The target was arsenate reductase from Aliicoccus persicus, or possibly one domain of it.

Target sequence: MVKIYGYKKCSTCMKAKKFLSENNKDVTFIDMVEDRLDKDTISDVIAQSGEDIDSFFNTRGKKFKELELKDKLPAMSDDEKLDVLASDGMLIKRPITVSRDAVVIGFNENTYRETFKL

Starting minibinder sequence: QNPPSFSAAEKIIIIFKYFYYKRRRELFEQIREAMEAAGLDTKEVEEEEQEDEDMEIEMEDKYEEVRRQA

All structures and outcomes below came from computation, and remain plausible predictions that no experiment has checked.

The first step changed E to V at position 53, in the binder's second helix, and predicted binding was essentially unchanged. E53 had rested against target C10 and hydrogen bonded to target S11, including its backbone. Valine, with no polar side-chain atoms, kept only the C10 contact, which suggested that the glutamate's hydrogen bonds brought little net benefit. The starting design remained the reference, the best design so far and the base for the next change.

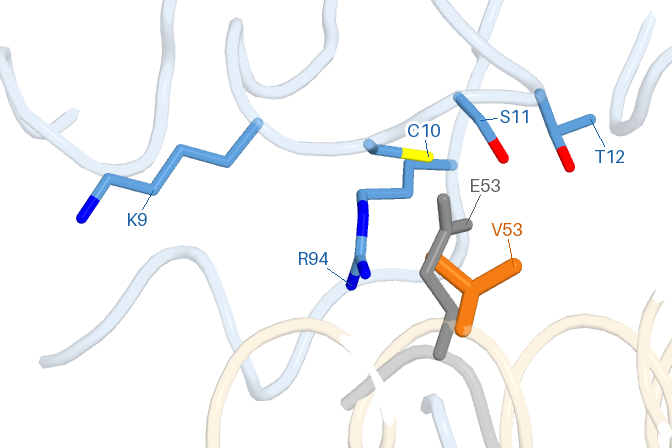
E to V at position 53, with the old side chain in gray, the new one in orange, and target K9, C10, S11, T12 and R94 in blue. Here and below, any dashes link polar atoms that lie close in one sampled model; the description keeps to bonds found in a majority of the models.

Changing E to R at position 36, in the first helix, reduced predicted binding. E36 had lain against target N108, with its own backbone hydrogen bonded to target N110. The arginine variant could not be placed on the target reliably, so its contacts were unknown. A longer side chain of opposite charge may have fitted this spot poorly, and E36 was retained.

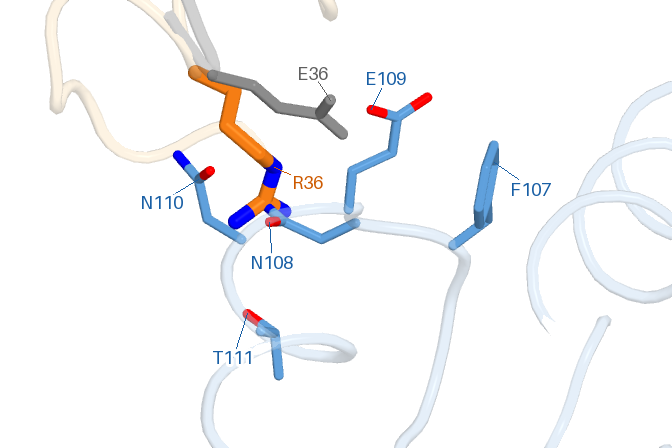
E to R at position 36, with the variant laid onto the earlier design's pose near target F107, N108, E109, N110 and T111.

A change of D to Y at position 54, in the second helix, was computed to be strongly unfavorable. D54 had formed a salt bridge with target R94, hydrogen bonded to target N58 and touched target M90. No dependable complex emerged with tyrosine. A bulky, neutral ring probably could not replace a compact acid among these neighbors, and the reference stood.

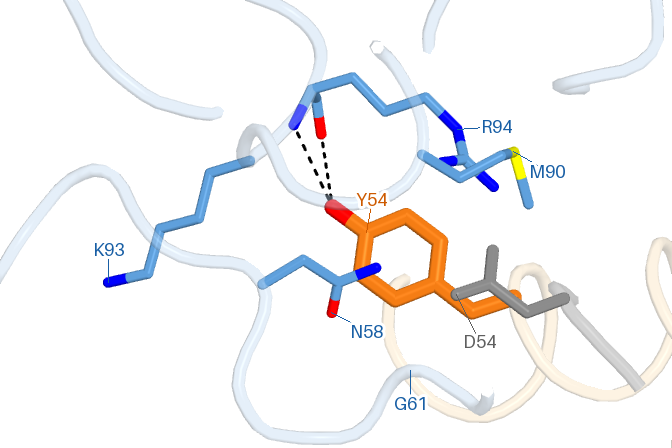
D to Y at position 54, shown with target N58, G61, M90, K93 and R94.

With Q changed to W at position 50, a helical turn earlier, the design ranked lower. Q50 had nestled against target N58 and R94 and hydrogen bonded to the backbone of target I92 and R94. The variant's placement was uncertain, but tryptophan seemed unlikely to reproduce the bonding of a slender amide. Glutamine stayed.

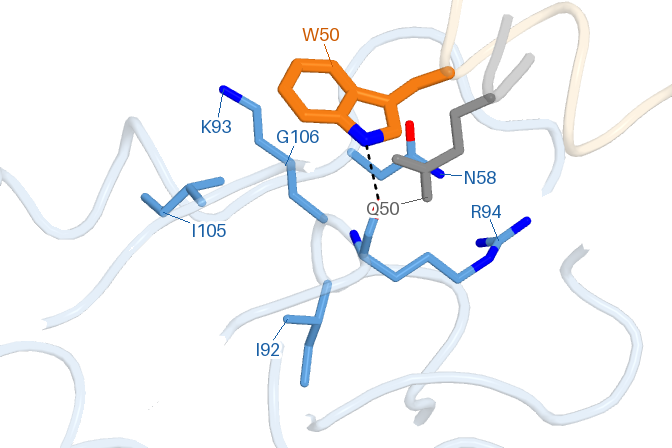
Q to W at position 50, shown with target N58, I92, K93, R94, I105 and G106.

The next step, E to D at position 53, improved predicted binding. The shorter acid kept the contact with target C10 and the hydrogen bond to the S11 backbone, and it gained a salt bridge with target R94. The other hydrogen bonding to S11, from position 53 and from binder R25, disappeared. Aspartate apparently held its charge in a more useful place than glutamate had, and this design became the reference.

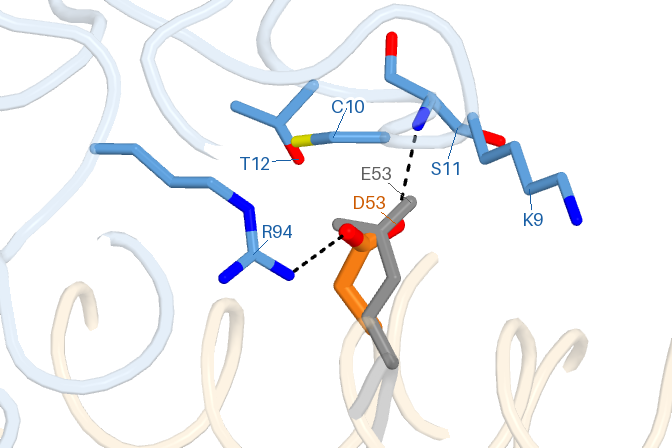
E to D at position 53, shown with target K9, C10, S11, T12 and R94.

After a change of Q to N at position 50, predicted affinity was lower. In the reference, Q50 lay against target N58, K93 and R94 and bonded to the I92 and R94 backbone. Asparagine made none of these contacts, instead touching and hydrogen bonding to target T12, while binder E47 lost its salt bridge with target K93. The same amide on a shorter arm seemed unable to reach the original site, and the change was dropped.

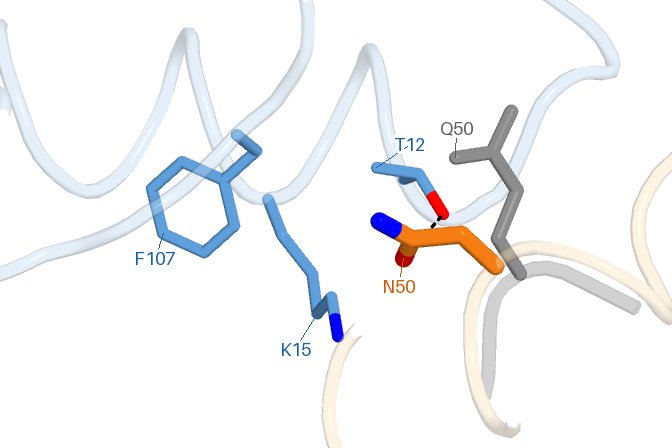
Q to N at position 50, with the old binder laid onto the new pose and target T12, K15 and F107 drawn.

Changing E to I at position 29, in the first helix, gave a design predicted to bind more weakly. E29 had leaned on target K15 and paired with its charge, whereas isoleucine found no lasting partner. Binder R25 gained a hydrogen bond to target T12, but the bridge from binder E47 to target K93 and some packing elsewhere were lost. The lysine appeared to prefer an acidic neighbor, so E29 remained.

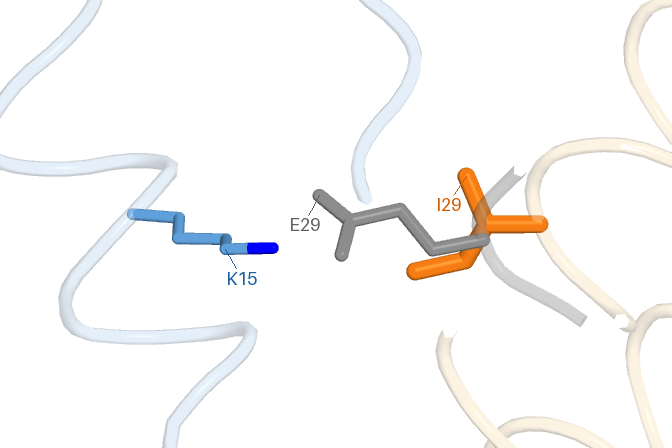
E to I at position 29, shown with target K15.

A change of M to K at position 35, also in the first helix, was computed to be favorable. Neither residue made steady contact with the target. Nearby, however, binder R32 settled against target F107, and binder E36 gained packing on target E109 and a hydrogen bond to the N110 backbone. Binder E48 lost its hold on target R60. The benefit was presumably indirect, perhaps a better seating of this helix, and K35 joined the reference.

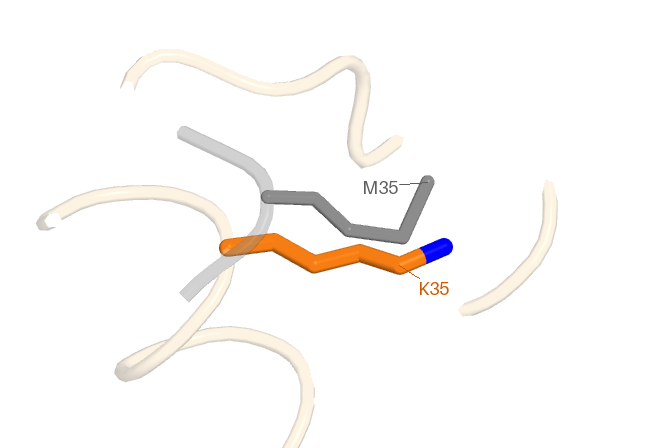
M to K at position 35, with no target residue close enough to be drawn.

The following step combined F to R at position 28 with A to L at position 38, and the design ranked higher. Both positions lay in the first helix, without lasting target contact before or after. Binder D53 traded its salt bridge with target R94 for hydrogen bonding to target T12, backbone included. That exchange did not clearly explain the gain, and neither change could be credited alone. Both were carried forward.

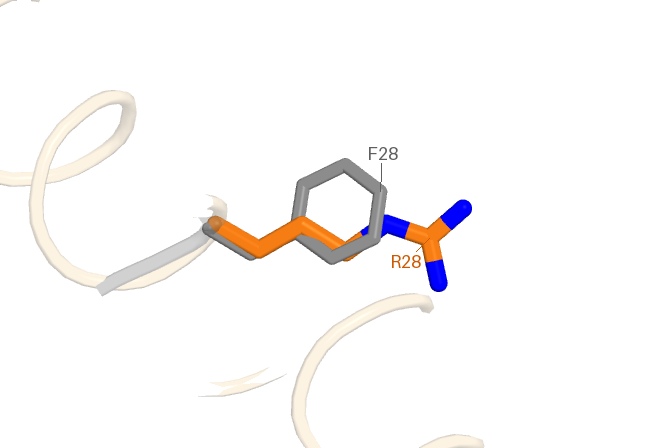
F to R at position 28, with no target residue near enough to be drawn.

With E changed to K at position 60, in the second helix, the binder was predicted to bind more tightly. Neither side chain engaged the target steadily. Binder D53 returned from target T12 to its bridge with R94, binder E49 hydrogen bonded to T12, and binder R25 no longer sat near the like charge of target K15. These shifts may have helped, though their link to the change was unclear. This design became the reference.

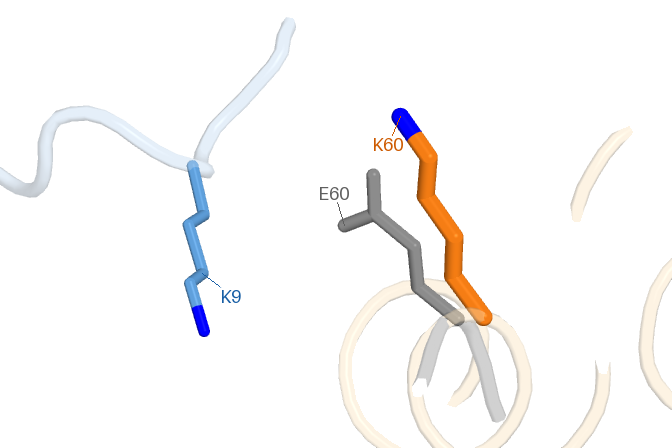
E to K at binder position 60, shown with target K9.

Changing E to Q at position 51, in the second helix, left predicted binding about the same. E51 had formed salt bridges with target R60 and K65, and the neutral amide kept only its packing against R60. Binder E44 and E48 also lost contact with that arginine. These pairings seemed to add little overall, as is common for charges that water can readily surround. The reference kept E51.

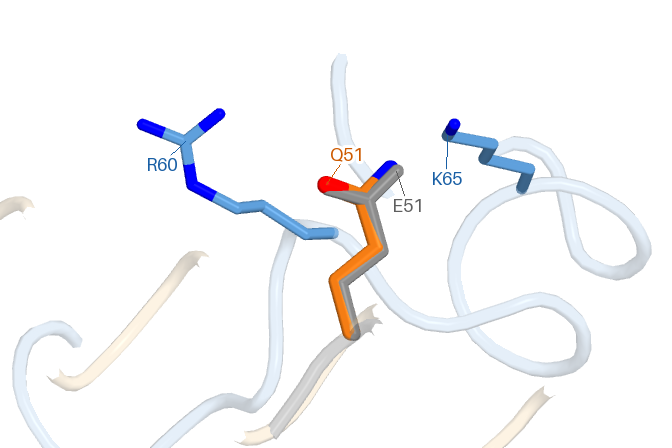
E to Q at position 51, shown with target R60 and K65.

Predicted binding was reduced by a change of Q to M at position 50. Methionine, similar in length and flexibility, still lay against target N58, K93 and R94, but it lacked the hydrogen bonds to the I92 and R94 backbone. Neighboring binder acids also lost contacts with target R60 and K93. Filling the space was apparently not enough without the amide, and the change was discarded.

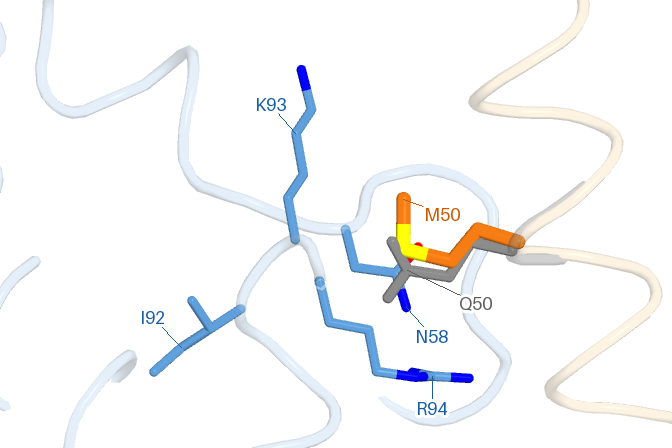
Q to M at position 50, shown with target N58, I92, K93 and R94.

When Q was changed to E at position 50, the design ranked far lower. Glutamate touched only target K93 and lost the backbone hydrogen bonds, and binder E36 lost contacts along target N108 to N110. Glutamate has nearly the shape of glutamine but cannot donate a hydrogen bond when charged. The site therefore probably needed a donor for backbone carbonyls, despite the positive side chains around it. Q50 was kept.

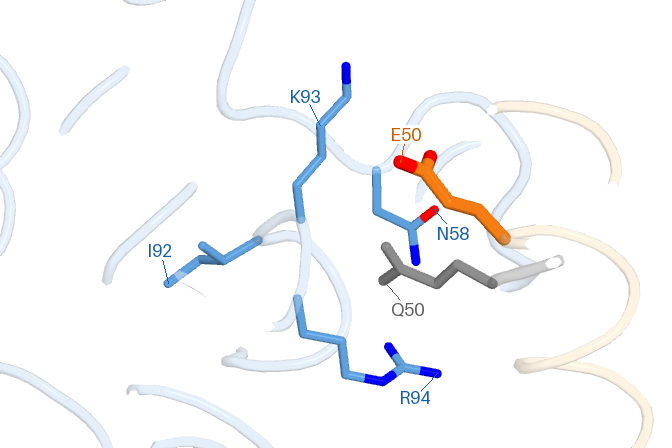
Q to E at position 50, shown with target N58, I92, K93 and R94.

A change of Q to I at position 50 was computed to be unfavorable. The branched, nonpolar side chain rested against target T12 and R94, without glutamine's backbone bonds or its contact with N58 and K93. Binder D53 shifted toward target S11 and T12 and gave up its R94 bridge, while binder E46 gained a hydrogen bond to target N108. The new contacts apparently did not make up for the missing amide, and the reference held.

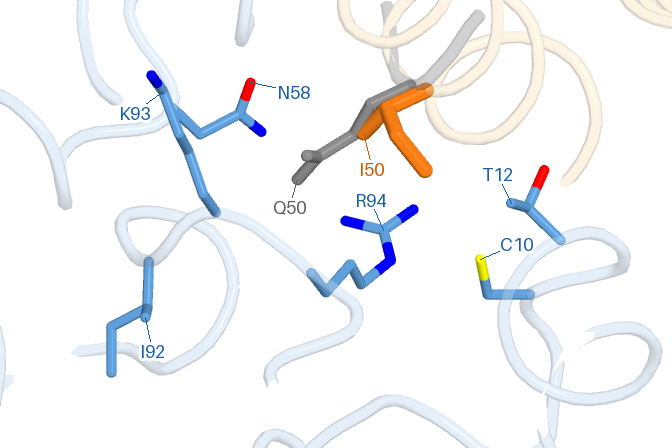
Q to I at position 50, shown with target C10, T12, N58, I92, K93 and R94.

Changing R to I at position 32, in the first helix, made predicted affinity much lower. R32 had lain against target F107, an aromatic partner that suits arginine's long chain and flat, charged tip. The shorter isoleucine made no steady contact, and binder E36 lost its packing on target N108 and E109 and its bond to the E109 backbone. R32 may thus have helped seat this whole stretch of helix, and it was retained.

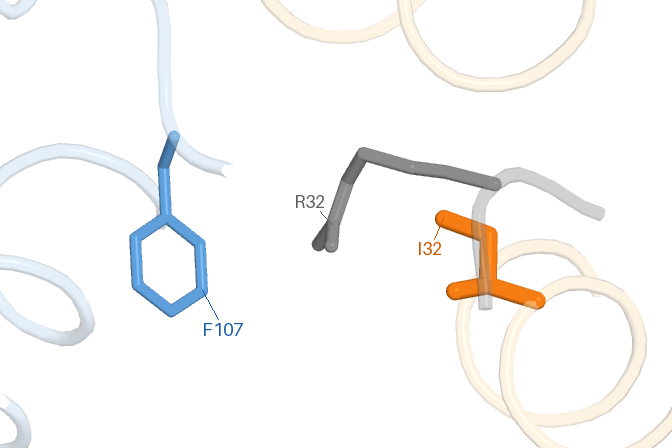
R to I at position 32, shown with target F107.

With D changed to F at position 53, the design was predicted to bind more weakly. The ring lay against target C10 and S11 but offered neither the hydrogen bond to the S11 backbone nor the bridge to target R94. Binder R25, E29 and R32 also lost their packing on target S11, K15 and F107, respectively. Since valine had matched glutamate here earlier, bulk may have contributed alongside the loss of aspartate's polar contacts. The reference kept D53.

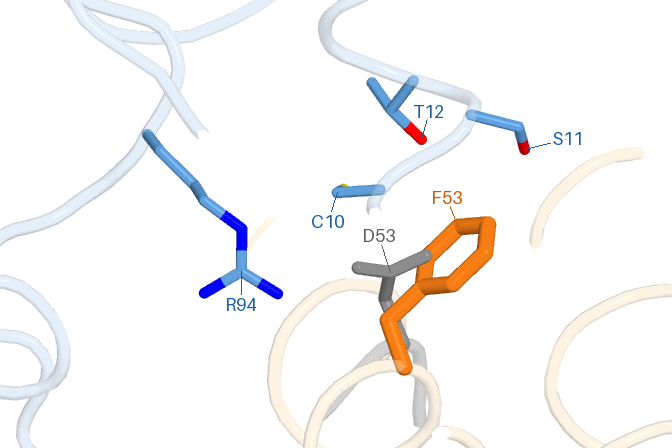
D to F at position 53, shown with target C10, S11, T12 and R94.

The best design overall was the reference established by E to K at position 60, which also carried D53, K35, R28 and L38. It ranked far higher than the start, and its interface was predicted with confidence.

Final sequence: QNPPSFSAAEKIIIIFKYFYYKRRRELREQIREAKEALGLDTKEVEEEEQEDDDMEIEMKDKYEEVRRQA

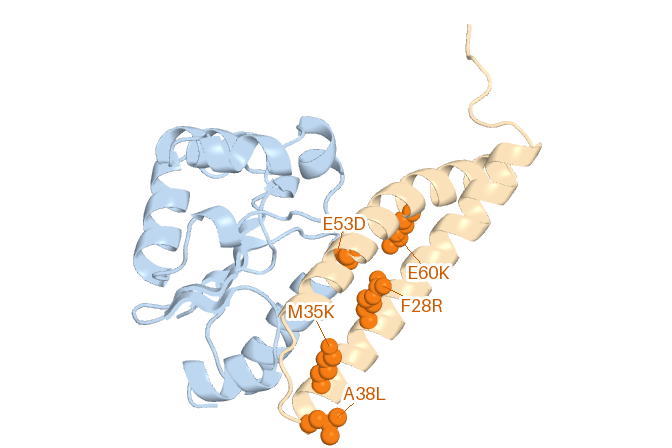
The final complex, with the target in pale blue, the binder in pale orange, and side chains that differ from the start as orange spheres.

Taken together, the predictions favored a binder that met this positively charged surface with precisely placed polar groups. Position 50 called for glutamine, with the length and donor amide to reach the backbone of target I92 and R94; shorter, acidic, nonpolar and aromatic replacements all ranked lower. Beside it, aspartate was favored at position 53, by target C10, S11 and R94, and at position 54, by target N58, M90 and R94. On the first helix, the preferred side chains were glutamate at 29 for target K15, arginine at 32 for target F107, and glutamate at 36 for target N108 to N110.

Binder E47, E58 and D61 supplied further salt bridges and I57 packed against target Y7, K9 and C10, though none was varied, and the charge at position 51 appeared dispensable. Away from direct contact, the predictions favored K35, K60 and the pair R28 and L38, for reasons that remained uncertain. They argued against large rings at positions 50, 53 and 54, isoleucine at 29 or 32, arginine at 36, and adding an acid at 50 merely because the target residues nearby were basic.